Side-chain substitutions in a minibinder against a GIY-YIG nuclease family protein

The surface covered by the binder combined aromatic side chains, exposed loop backbone and several basic residues, spread over strands, loops and part of a helix. It belonged to a GIY-YIG nuclease family protein from Pseudomonadota. All structures and binding effects here were computed rather than measured, and may be mistaken.

Target sequence: MTSETPGPKRTDGWVYVLSNPAWPGYVKVGSSLDARDRLRSYQTSSPFRDYTLECLVQVPDRRGFERSLHTALEGHRVGHTEWFRVHPQDVRNILNDMNKELP

Starting sequence of the 85-residue binder: NVREALLLLFSDMEDMDEEELEEFLKEMKELREKYPDGSFIKKYIEEVFEGENFSEEEIQKAVDLFLKFMQENPRFKKIYDELMQ

In the starting model, the binder's first helix laid Leu7 and Leu8 against a patch formed by target Trp23, Tyr26, Phe48, Val78 and Trp83. Farther along, binder Asp12 paired with target Lys28, and binder Asp15 with target Lys28 and Arg38. The third helix met target Gly79, His80 and Arg85. Each design was compared with the parent sequence, the best one up to that point.

1. Val48→His, in the binder's third helix, was disfavored by the calculation. The valine backbone had been hydrogen-bonded to the backbone of target His80. Histidine could in principle make the same bond, but the complex could not be modelled reliably, leaving the cause uncertain.

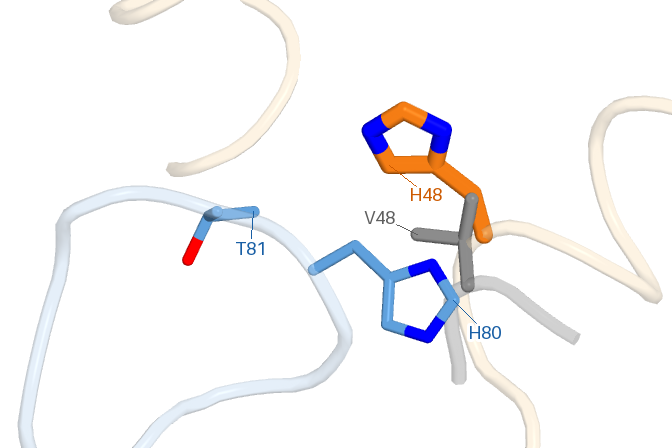
Val48→His beside target His80 and Thr81, with the old side chain in gray, the new one in orange and target residues in blue. Throughout, dashed lines are the polar contacts of just the one model drawn; the text goes by what most predictions agree on, which may be fewer bonds.

2. Phe49→Tyr, at the next binder position, was predicted to be harmful. Phenylalanine had only grazed target Gly79, and the tyrosine design had no dependable placement. So slight a contact did not explain the cost of an added hydroxyl group.

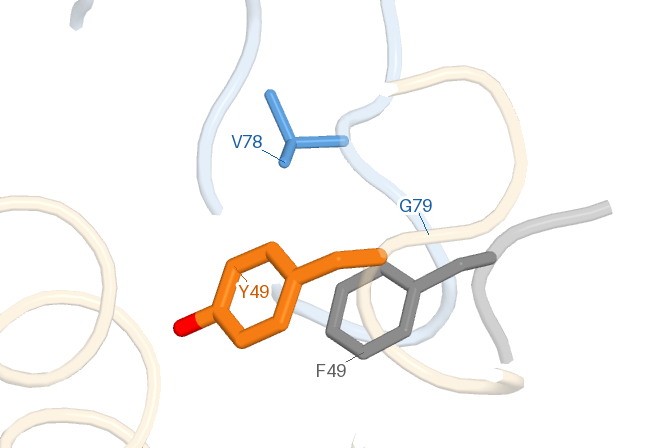
Phe49→Tyr near target Val78 and Gly79.

3. Asp12→His, in the first helix, made the modelled interaction much weaker. Aspartate had formed a salt bridge with target Lys28, hydrogen-bonded to Trp83 and the Glu82 backbone, and rested against Thr81 and Glu82. No convincing complex emerged with histidine, whose larger, mostly neutral ring probably could not replace the carboxylate in this network.

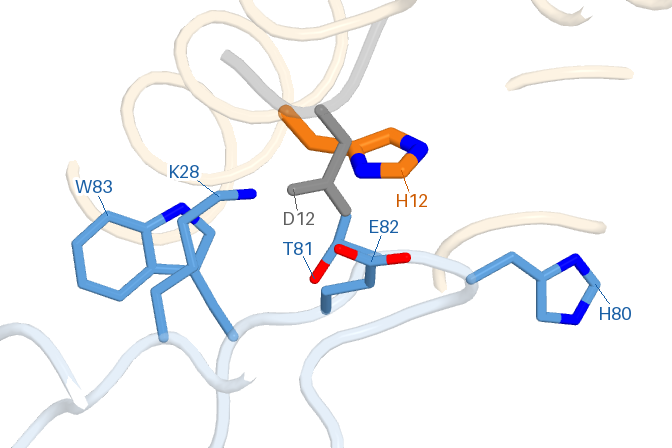
Asp12→His among target Lys28, His80, Thr81, Glu82 and Trp83.

4. Val48→Leu weakened the modelled interaction. The side chain remained hydrophobic, yet the binder's position became uncertain, and with it the backbone bond to target His80. Hydrophobicity alone was apparently insufficient here.

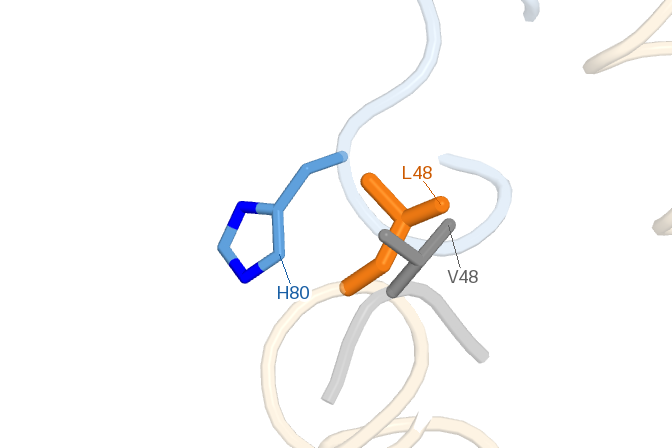
Val48→Leu next to target His80.

5. Val48→Met was favored by the calculation and entered the parent sequence. Methionine preserved the backbone hydrogen bond to target His80 and added packing against that residue. Its flexible, unbranched chain may have fitted the loop in a way that branched valine and leucine, or the histidine ring, could not.

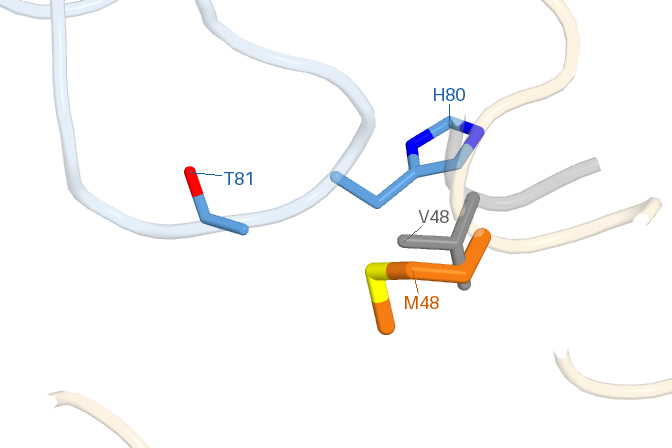
Val48→Met beside target His80 and Thr81.

6. Glu52→Leu, in the third helix, was predicted to be very harmful. Glutamate had made a salt bridge with target Arg85 and a hydrogen bond to the Gly79 backbone. A hydrocarbon side chain could supply neither, which may be why the binder could not be placed with confidence.

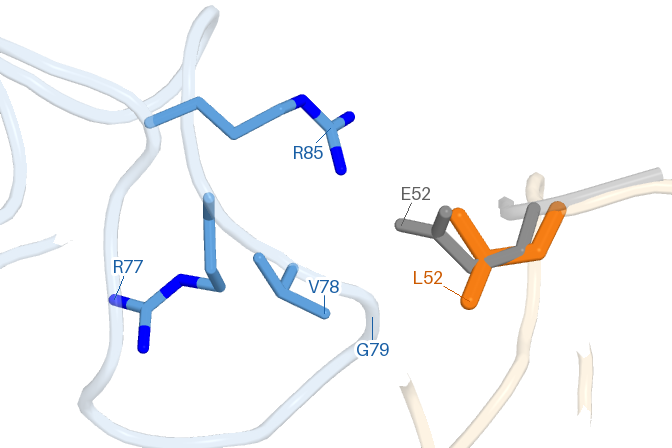
Glu52→Leu with target Arg77, Val78, Gly79 and Arg85.

7. Asp12→Tyr was strongly disfavored by the calculation. It removed the carboxylate that had engaged target Lys28, Trp83 and the Glu82 backbone, and no reliable arrangement resulted. As with histidine, a bulky ring seemed a poor replacement for a compact anion, despite its ability to form hydrogen bonds.

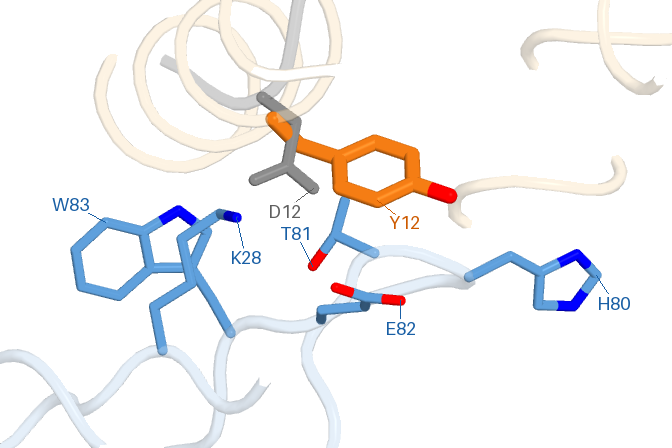
Asp12→Tyr among target Lys28, His80, Thr81, Glu82 and Trp83.

8. With Glu52→Arg, the modelled interaction became far weaker. The charge facing target Arg85 was reversed, so repulsion was plausible, although the model was too uncertain to show it. Since neutral leucine had also fared badly, loss of the carboxylate was the simpler explanation.

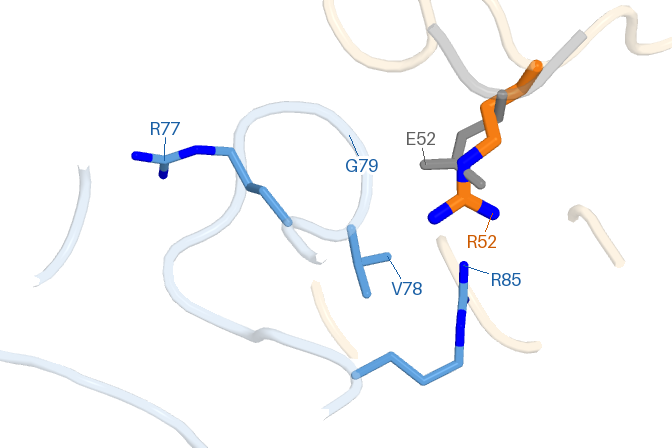
Glu52→Arg with target Arg77, Val78, Gly79 and Arg85.

9. Leu7→Met, in the first helix, was predicted to be helpful and was carried forward. In the parent model, leucine had lain against target Trp23, whereas methionine reached both Trp23 and Phe48. Its pliable, sulfur-containing chain probably suited these rings. Elsewhere, binder Asp15 regained a salt bridge with target Arg38 and acquired a hydrogen bond to Tyr42, which may also have contributed.

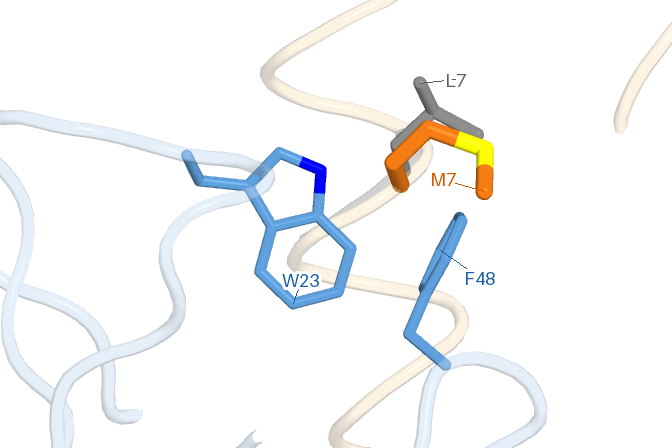
Leu7→Met beside target Trp23 and Phe48.

10. Glu4→Leu/Met7→Tyr left the modelled interaction about the same, and the parent sequence was retained. In the first helix, Leu4 gave up glutamate's hydrogen bond to target Tyr26 but touched Trp23 as well as Tyr26. Binder Tyr7 kept contact with target Trp23 and lost Phe48. Gains and losses may have balanced.

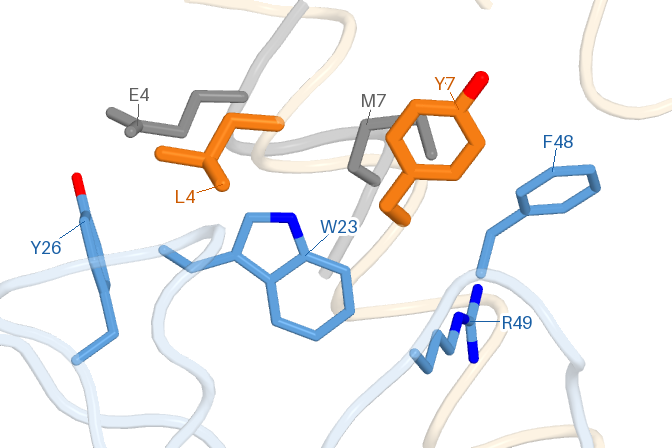
Glu4→Leu/Met7→Tyr with target Trp23, Tyr26, Phe48 and Arg49.

11. Ala5→Pro/Asp15→Glu strengthened the modelled interaction, and both substitutions joined the parent sequence. Proline, near the start of the first helix, settled against target Val78, which alanine had scarcely reached. The longer Glu15 kept the salt bridge to target Arg38 and the packing against Tyr42. It lost the Lys28 salt bridge and the Tyr42 hydrogen bond, but hydrogen-bonded to target Ser41 and, through backbone, to Arg38. Neither substitution could be credited separately.

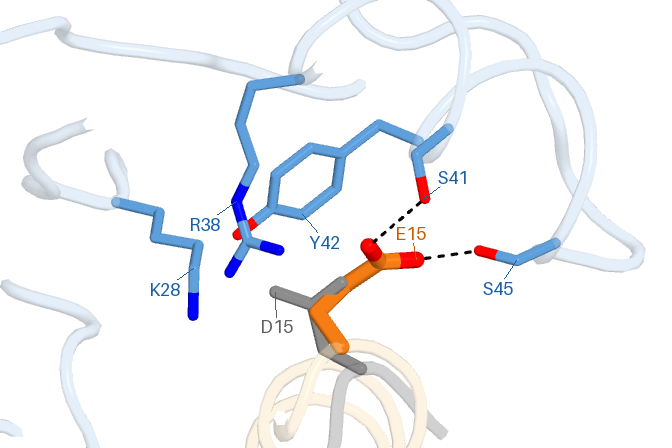
Asp15→Glu among target Lys28, Arg38, Ser41, Tyr42 and Ser45.

12. Asn1→Ser/Glu15→Asp was predicted to be harmless but offered no gain, and was not kept. Neither residue at the binder's N-terminus engaged the target steadily. Asp15 recovered its bonds to target Lys28 and Tyr42 in place of those to Arg38 and Ser41. Meanwhile, binder Asp12 gained contact with target Thr81, and binder Met7 lost target Phe48. The two acids appeared to offer comparable alternatives.

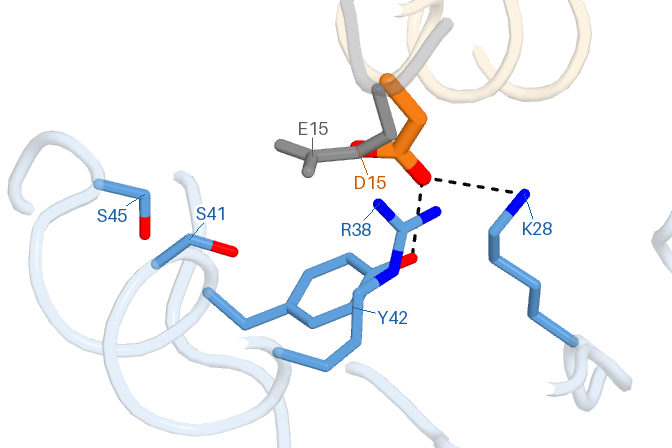
Glu15→Asp among target Lys28, Arg38, Ser41, Tyr42 and Ser45.

13. Glu52→Asn was heavily disfavored by the calculation. The shorter, neutral amide held neither target Gly79 nor Arg85. The binder shifted, and although its Asp12 gained contact with target Thr81, its Glu20 came close to the like-charged target Glu82. Polarity without glutamate's charge and reach seemed inadequate.

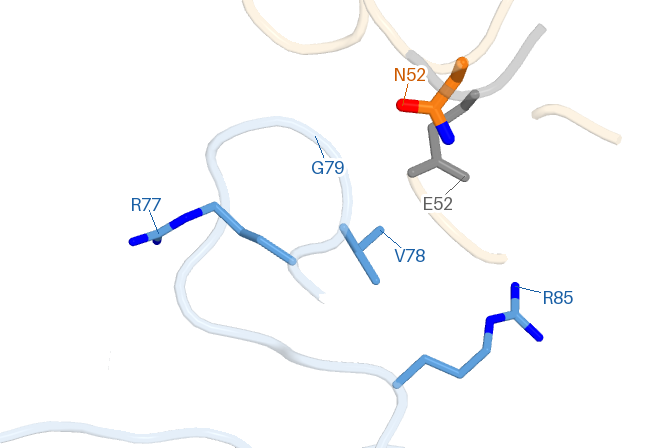
Glu52→Asn with target Arg77, Val78, Gly79 and Arg85.

14. Glu15→Thr made the modelled interaction stronger and gave a new parent sequence. Threonine retained the backbone hydrogen bond to target Arg38 and nestled against Tyr51 as well as Tyr42. Glutamate's salt bridge and its bond to Ser41 disappeared, but Glu20, in the binder's second helix, now paired with Arg38. The smaller residue probably fitted the tyrosines while another acid took over the charge pairing.

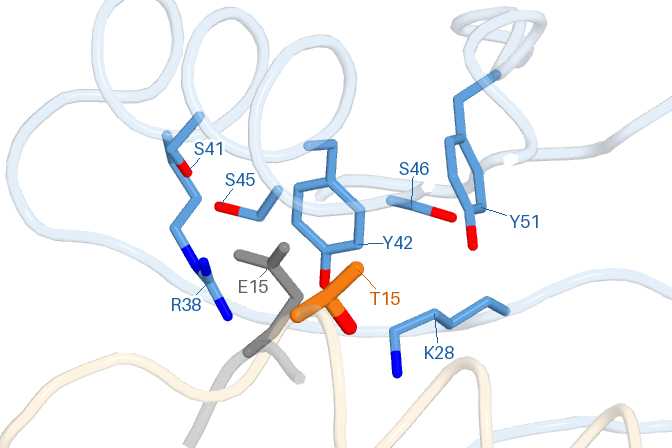
Glu15→Thr with nearby target residues, including Arg38, Ser41, Tyr42 and Tyr51.

15. Phe49→Asp was predicted to be harmful. Aspartate made no lasting target contact, but the interface changed elsewhere. Binder Met7 lost target Trp23, and binder Leu8 and Ser11 lost interactions with target Trp83. New contacts, from binder Asp12 to Trp83 and from binder Tyr44 and Glu47 to target His80, evidently did not compensate. Together with the tyrosine result, this suggested that Phe49 supported the binder's own structure.

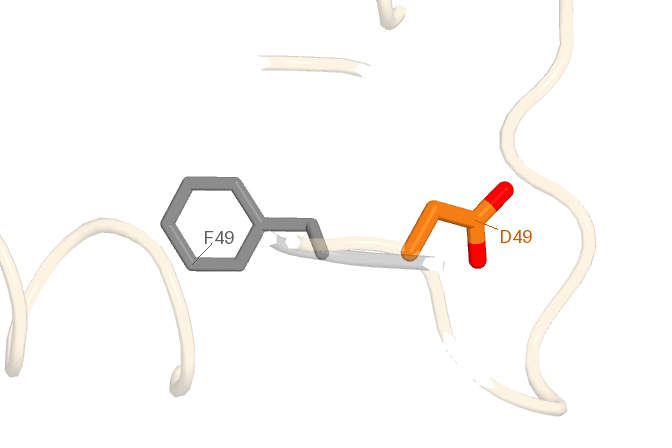
Phe49→Asp, with the old binder superimposed on the new pose and no target residue near enough to draw.

16. Asn1→Ser was neutral in the calculation, so the parent sequence stood. Neither side chain made steady contact with the target, consistent with a terminal position outside the interface.

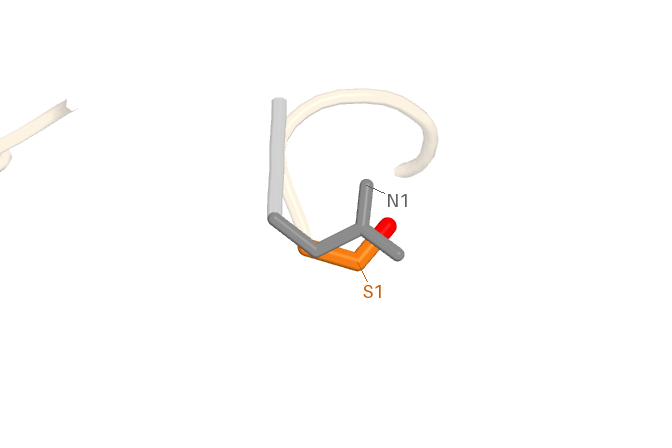
Asn1→Ser, with no target residue close enough to show.

17. Thr15→Ile greatly weakened the modelled interaction. Isoleucine lay against target Ser41 and Tyr42, but the Tyr51 contact and the backbone hydrogen bond to Arg38 were lost, as was the packing of binder Asp12 against target Glu82. Aspartate, glutamate and threonine had all been accommodated, so this partly polar site may have been unsuited to a branched, wholly nonpolar side chain.

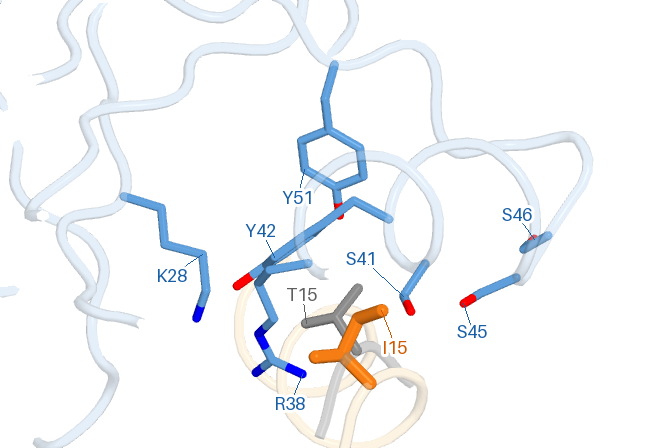
Thr15→Ile with nearby target residues, including Arg38, Ser41, Tyr42 and Tyr51.

18. Met7→Tyr was predicted to be harmless, without advantage, and was not adopted. Tyrosine again touched target Trp23 but not Phe48. Its broad ring may have compensated at Trp23, implying that reaching Phe48 was not essential.

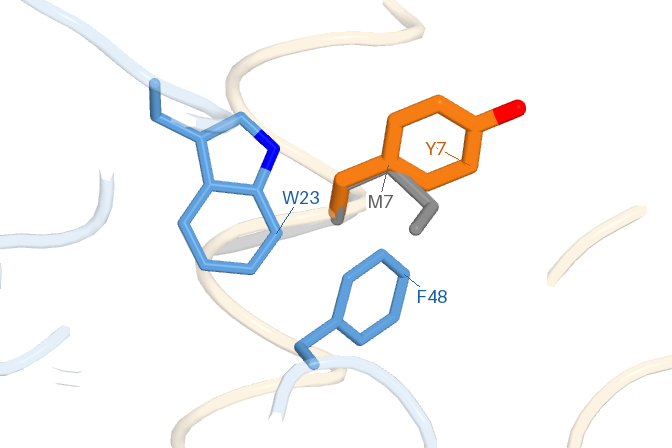
Met7→Tyr beside target Trp23 and Phe48.

The best sequence overall was design 14, which carried Ala5→Pro/Leu7→Met/Asp15→Thr/Val48→Met. The calculation favored it strongly over the starting binder, and its interface was predicted with confidence.

Final sequence: NVREPLMLLFSDMETMDEEELEEFLKEMKELREKYPDGSFIKKYIEEMFEGENFSEEEIQKAVDLFLKFMQENPRFKKIYDELMQ

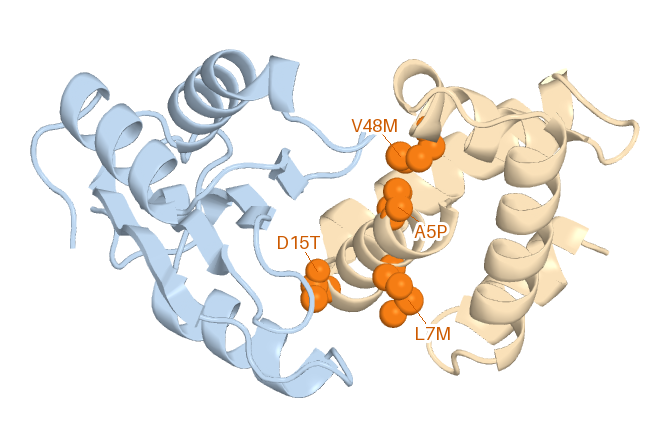
The final complex, with the target in pale blue, the binder in pale orange and side chains that differ from the start as orange spheres.

Taken together, the predictions favored a binder with two acidic anchors: Asp12 for target Lys28, Trp83 and the Glu82 backbone, and Glu52 for target Arg85 and the Gly79 backbone. Around them, they favored methionine at binder position 48 against target His80, methionine or tyrosine at 7 against target Trp23, and a small, polar threonine at 15 against target Tyr42 and Tyr51, with binder Glu20 meeting target Arg38. Binder Leu8 occupied the aromatic patch but was never varied, and Pro5 was never tested alone. The choices to avoid, by prediction, were rings at position 12, loss of the acid at 52, isoleucine at 15, leucine or histidine at 48, and more polar replacements for Phe49, even though that residue lay at the margin of the interface.